Engineer: The target is a DUF1934 domain-containing protein from Brevibacillus.

Target sequence: MQEVQVELTSRHKMYDEWQEDTHQYLGCCTQKGSDWYLTYKEQMEGAGEVNTVWKFSQQSISLLRQGAIQTKQRFQKGETDRTTYHSPHGIFSMEINVYKMKRNDENERPSVIQISYQLWLNEQYAGDHEISLQISWQ

Starting nanobody, numbered sequentially rather than by an antibody scheme: EVQLQASGGGLVQAGGSLRLSCAASRSGFRPYMMGWYRQAPGKQRELVASITVYGVTNYPDSVKGRFAISRDNAENTVYLQMNSLKPEDTAVYYCNTSQGLGDFFWGQGTQVTVSS

Predicted structure:
């Protein structure tokens, strides 16, 4: 288990304009077999704490969030993932379709992840989204 | 700062209707999610309706089919049409908005009272 700095940038596109948010976390990374796990806590003002786990595998990336947000998302290029998204704004059925995914490792450890996907909530299009995750190793 | 002002509450007979509105006043602010919540005396605040910038809605079963949320993205305004009102709908109604991944901004509430 190793301490890391995490920078997460999330973007969504609204009528040809991108809106983005950037957050920084102190996280922990551990390796289990060929997979890497990143954990950190998110503090969402007005909504509470979320415990977040990323799993980095060779062909896919999984995101588990538990707390004020509850969801499990699997990102794999060319694959559709269906799950539920629990939030203070309600429970949504969620469908994602990943059309771009990039992972750069540093010394065989995950360092930069970029995921672009289309989102549907309750079977209605809910925009193009991008996640950029930067892990800074000691 | 985002300022949210809810209006349209009042006293209404059971079976009646009310329309609430709430505008977010801040230039350049574009909320992703907007929603309505209510709190009756002695109870926790609960979601009544939410809507995304793309028009995706969510309702709990207690109001589904009776309440309708809508929004005007140009005016950053969210509306709640409440039909077939029941005494158990009596509460203070609050609007809320979020931007991006989770900063939540709450408005001042408006009282809705439904008499039997």
């Amino acid at each position: 288990m190793q301490e890391v700095q995490v920078e997460l940038t999330s973007r969504h596109k609204m009528y040809d304009e991108w809106q983005e948010d950037t957050h920084q976390y102190l996280g922990c990374c551990t390796q289990k077999g060929s997979d890497w796990y990143l954990t950190y806590k998110e503090q969402m003002e007005g909504a509470g704490e979320v415990n977040t786990v990323w799993k980095f595998s060779q062909q896919s990336i999984s995101l588990l969030r538990q707390g004020a947000i509850q969801t499990k998302q699997r990102f794999q290029k060319g694959e559709t993932d269906r799950t539920t998204y629990h939030s203070p704004h309600g429970i949504f059925s969620m469908e994602i379709n990943v059309y771009k995914m990039k992972r750069n490792d540093e010394n065989e450890r995950p360092s930069v992840i970029q995921i672009s996907y289309q989102l549907w909530l309750n079977e209605q299009y809910a925009g193009d989204h991008e996640i950029s995750l930067q892990i800074s190793w000691q | 700062e985002v300022q949210l002002q809810a209006s349209g509450g009042g006293l209404v007979q059971a079976g009646g209707s009310l329309r609430l509105s709430c505008a977010a006043s801040r230039s350049g602010f574009r909320p992703y999610m907007m929603g309505w919540y209510r709190q009756a005396p002695g109870k926790q605040r609960e979601l009544v309706a939410s809507i995304t910038v793309y028009g995706v809605t969510n309702y709990p079963d207690s109001v589904k089919g009776r309440f309708a949320i809508s929004r005007d993205n140009a005016e950053n305004t969210v509306y709640l049409q409440m039909n077939s009102l029941k005494p158990e709908d009596t509460a203070v109604y609050y609007c809320n908005t979020s931007q991006g991944l989770g900063d939540f901004f709450w408005g001042q509430g408006t009282q809705v009272t439904v008499s039997s």

Analyst: All structures and outcomes here are model predictions, untested by experiment.

Engineer: What does V56→Q do in the binder's CDR2? The valine rests against target F92, L121 and Q124.

Analyst: It is computed to be unfavorable, so the starting design remains the baseline. The model cannot place this variant reliably, but a polar amide may be a poor match for that largely hydrophobic patch.

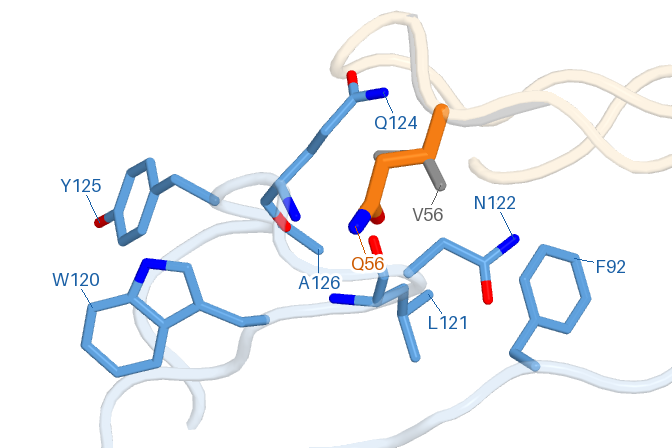
V56→Q overlaid on the earlier pose near target F92, L121 and Q124, with the old side chain gray, the new one orange and target residues blue. In every panel, a dashed line is a polar contact in that particular model; a bond that most other predictions lack is treated as absent in the text.

Engineer: And N96→Y in CDR3, where the asparagine hydrogen-bonds to target H89?

Analyst: This design is more likely to bind, by the model, and becomes the baseline. Tyrosine keeps the hydrogen bond and also packs against H89, while binder Y54 gains contact with target Y125. The ring probably helps by covering more of the histidine without sacrificing the polar interaction.

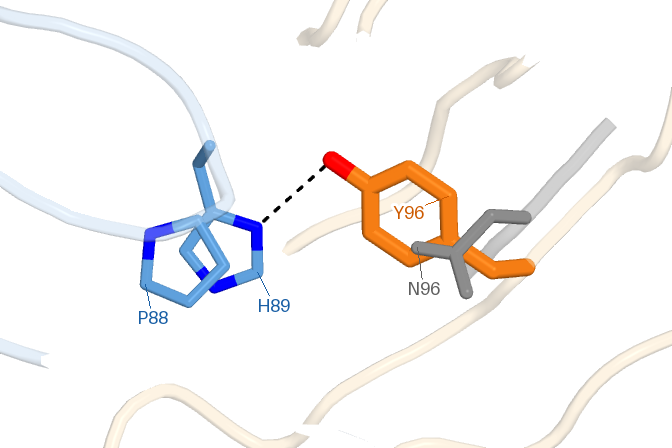
N96→Y beside target P88 and H89.

Engineer: CDR3's F104 lies against target G46, A47, P88 and H89, and its backbone bonds to that of E45. What about F104→Y?

Analyst: That is expected to hurt badly, so phenylalanine stays. Tyrosine touches target M44 and H89 but loses the other contacts, including the backbone bond, although binder R30 picks up target Q19. The site may lack room for a hydroxyl, forcing the ring to shift.

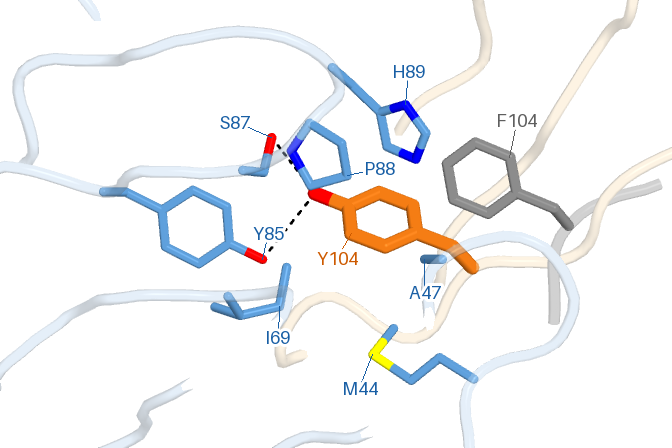
F104→Y among target M44, A47, P88 and H89.

Engineer: How does S50→N fare? This CDR2 serine sits against target H89 and hydrogen-bonds to its backbone.

Analyst: It is computed to be strongly unfavorable and is dropped. No dependable pose emerges, so it is only an inference that asparagine is too large for this close approach.

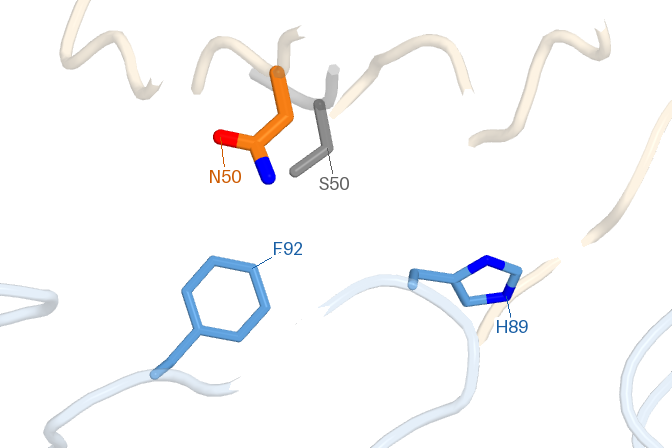
S50→N near target H89 and F92.

Engineer: Y54 in CDR2 hydrogen-bonds to the backbone of target K13 and lies along Y125, A126 and G127. What happens with Y54→M?

Analyst: By the model, binding becomes much less likely, and tyrosine stays. The variant's placement is uncertain, but a flexible chain plausibly cannot replace a flat ring against that strand.

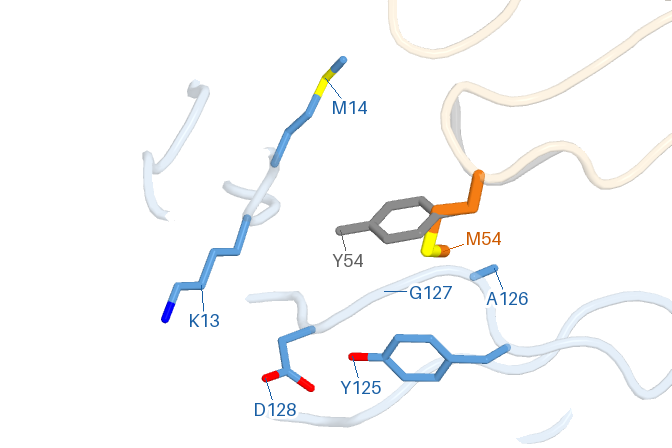
Y54→M overlaid on the earlier pose, by target K13, Y125, A126 and G127.

Engineer: And Y54→F, at that same site?

Analyst: It is computed to be about neutral, so the baseline keeps tyrosine. Phenylalanine loses the bond to target K13 but still covers Y125, A126 and G127. Taken with methionine, this suggests that the ring matters more than the hydroxyl.

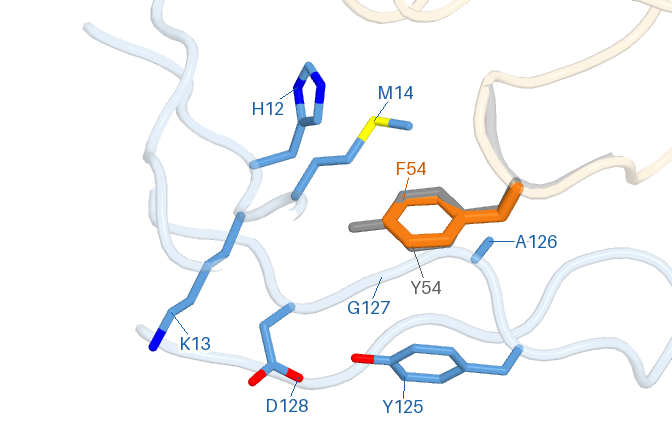
Y54→F with target K13, Y125, A126 and G127.

Engineer: In the baseline, CDR1's R30 leans on target M14. What does R30→S do?

Analyst: Little change is expected, and arginine stays. Serine also reaches M14, so the long, charged side chain seems dispensable in this design.

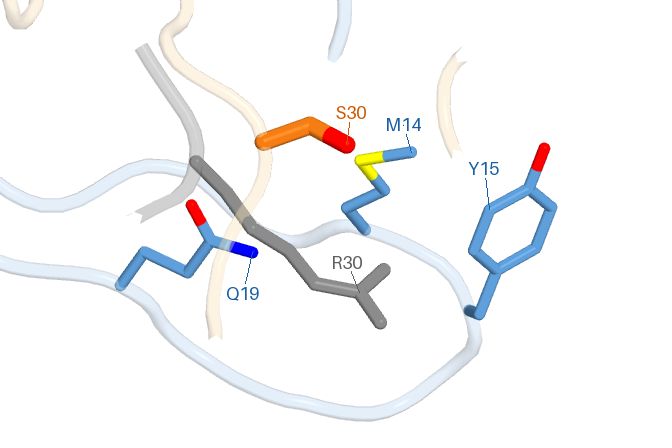
R30→S near target M14, Y15 and Q19.

Engineer: What about D103→Y in CDR3? The aspartate touches target E45 and bonds to its backbone, putting two negative charges close together.

Analyst: The mutation is computed to be highly unfavorable and is not kept. The binder adopts another pose, with tyrosine against target H23 and M44 and hydrogen-bonded to Y25, E42 and R65. Aspartate's backbone bond may help position the loop, outweighing the charge repulsion.

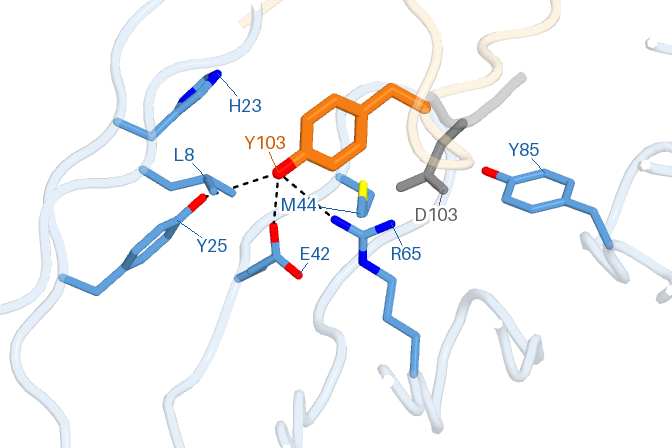
D103→Y with the old binder overlaid on the new pose, among target H23, Y25, E42, M44 and R65.

Engineer: G55 in CDR2 only grazes target Q124. How does G55→D compare?

Analyst: It is expected to hurt, so glycine remains. Aspartate hydrogen-bonds to target Y15, but in an altered binding pose. Glycine may permit a loop shape that a side chain disturbs.

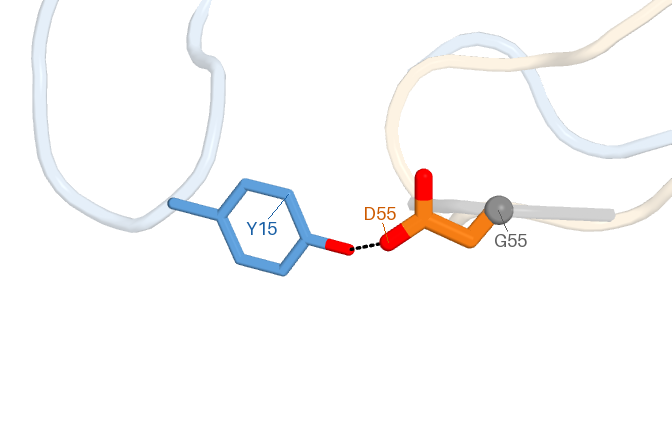
G55→D near target Y15, with the old binder overlaid on the new pose.

Engineer: And L101→F? This CDR3 leucine makes only glancing contact with target M44 and R65.

Analyst: That is computed to be favorable, and it joins N96→Y in the baseline. Phenylalanine nestles against target Y85, H89, L119 and L121. Its broad ring apparently reaches an aromatic and hydrophobic patch that leucine leaves unused.

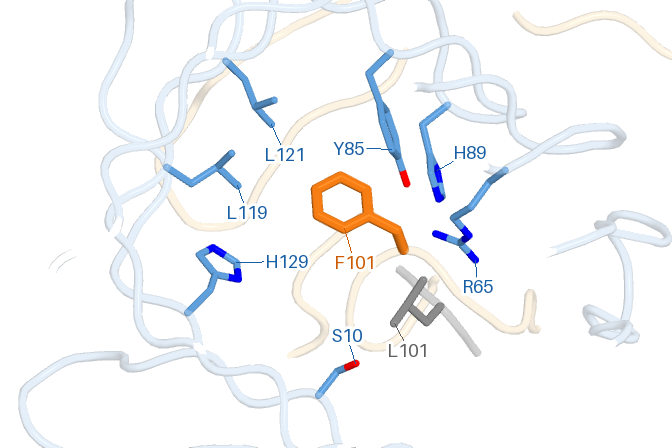
L101→F among target Y85, H89, L119 and L121.

Engineer: Q99, also in CDR3, contacts target D21. What comes of Q99→R?

Analyst: It is expected to help and is carried forward. Arginine forms a salt bridge with target D21, lies against Q19 and D21, and bonds to the E20 backbone, while its own backbone bonds to H12. Binder R30 gains hydrogen bonds with target M14 and Q19, and binder F101 loses target Y85 but bonds through its backbone to H89. Matching a positive charge to this acidic stretch is the likely reason.

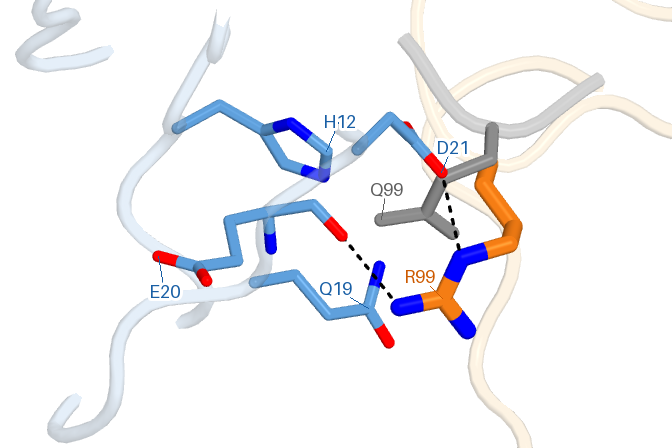
Q99→R beside target H12, Q19, E20 and D21.

Engineer: CDR1's Y32 touches target H12, M14 and H129, with hydrogen bonds to H129 and the A126 backbone. What about Y32→F?

Analyst: The design is far less likely to bind, by the model, so tyrosine stays. Phenylalanine still meets target H12 and H129 but loses M14 and both hydrogen bonds. Binder R30, Y54 and R99 also lose contacts. Unlike at binder position 54, the hydroxyl here appears to be an anchor.

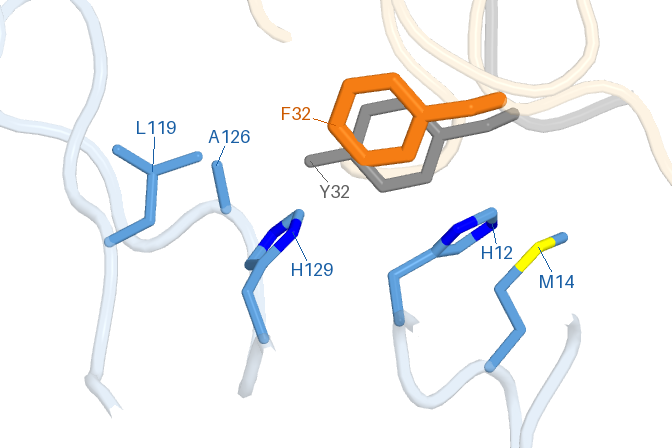
Y32→F among target H12, M14, A126 and H129.

Engineer: What does N58→G do in CDR2? The asparagine rests on target G90 and F92 and bonds to the I91 backbone.

Analyst: The computed result is essentially unchanged, and the baseline keeps asparagine. Glycine merely brushes F92, and binder R30 and R99 lose some contact too. The contacts don't explain why these losses are tolerated.

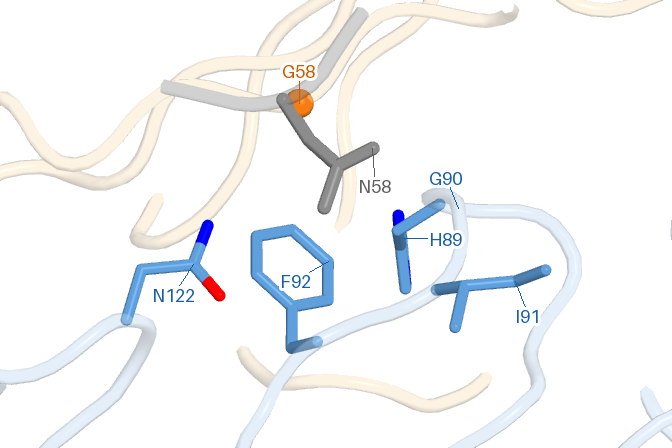
N58→G near target G90, I91 and F92.

Engineer: Binder V56 now sits against target L121 and Q124. How does V56→Y fare?

Analyst: It is expected to hurt considerably, and valine is retained. The binder docks differently, with tyrosine touching only Q124. Glutamine and tyrosine are both longer and more polar than valine, so this spot probably suits a compact hydrophobic residue.

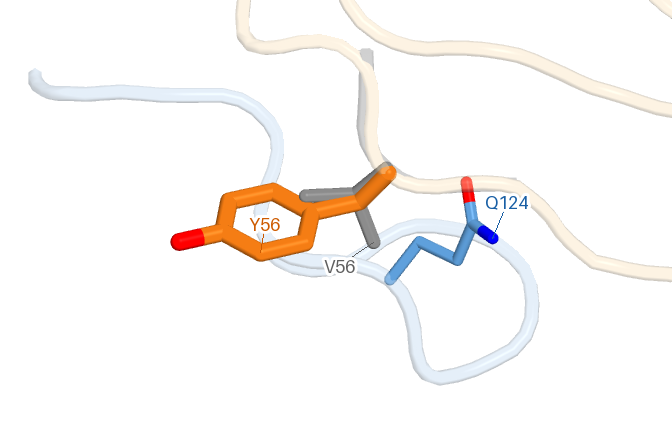
V56→Y near target Q124, with the old binder overlaid on the new pose.

Engineer: And M33→L in CDR1, where methionine presses on target H89?

Analyst: Binding is much less likely, by the model, so methionine stays. Leucine still touches H89, so the local contacts don't explain the drop. Binder R99 loses its hold on target Q19 and E20, and binder R30 its bond to target M14, hinting that the branched side chain shifts nearby loops.

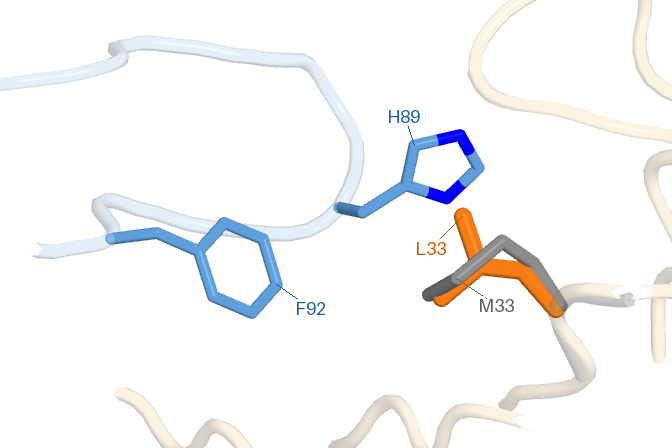
M33→L beside target H89 and F92.

Engineer: Binder Y96 both packs against and hydrogen-bonds to target H89. What does reverting it with Y96→N do?

Analyst: The reversal is computed to be strongly unfavorable, and tyrosine is kept. Asparagine retains the bond but loses the packing. Binder M33 and V56 gain contact with target F92, while binder R30, Y32 and N58 lose interactions. The ring's cover over H89 seems to remain important alongside the other CDR3 mutations.

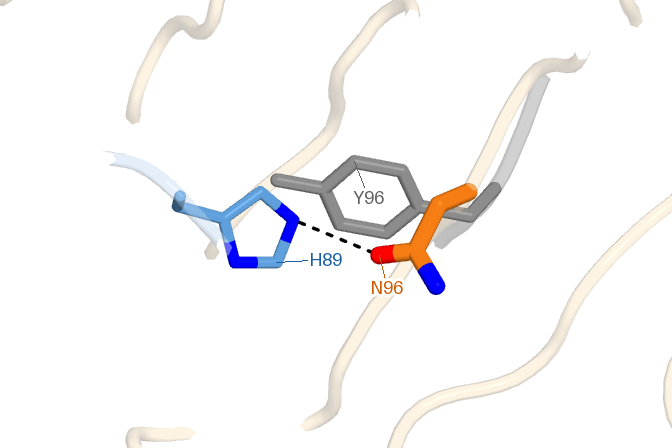
Y96→N next to target H89.

Engineer: Which design comes out best overall?

Analyst: N96→Y/Q99→R/L101→F, which by the model is far more likely to bind than the starting nanobody.

Its sequence is: EVQLQASGGGLVQAGGSLRLSCAASRSGFRPYMMGWYRQAPGKQRELVASITVYGVTNYPDSVKGRFAISRDNAENTVYLQMNSLKPEDTAVYYCYTSRGFGDFFWGQGTQVTVSS

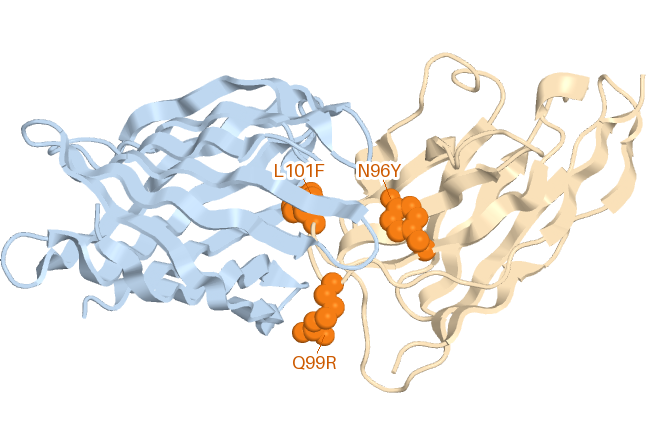
The whole final complex, with the target pale blue, the binder pale orange and side chains that differ from the start as orange spheres.

Engineer: So what does this target want from a binder?

Analyst: The predictions favor closely surrounding target H89, using tyrosine at binder position 96, phenylalanines at 101 and 104, methionine at 33 and a small serine at 50. Binder F101 also reaches the target's hydrophobic L119 and L121. Beyond that center, they favor arginine at binder 99 facing target D21, along with a hydrogen-bonding tyrosine at binder 32, an aromatic ring at 54, glycine at 55, compact valine at 56 and aspartate at 103.

Binder positions 30 and 58 tolerate smaller residues in the designs where those appear, though R30 makes more contacts in the final complex. The predictions argue against extra bulk at binder 50, 56 or 103, aspartate at 55, and losing the ring at 54 or 96. Even conservative swaps can carry a large predicted cost: leucine at 33, removing the hydroxyl at 32, or adding one at 104.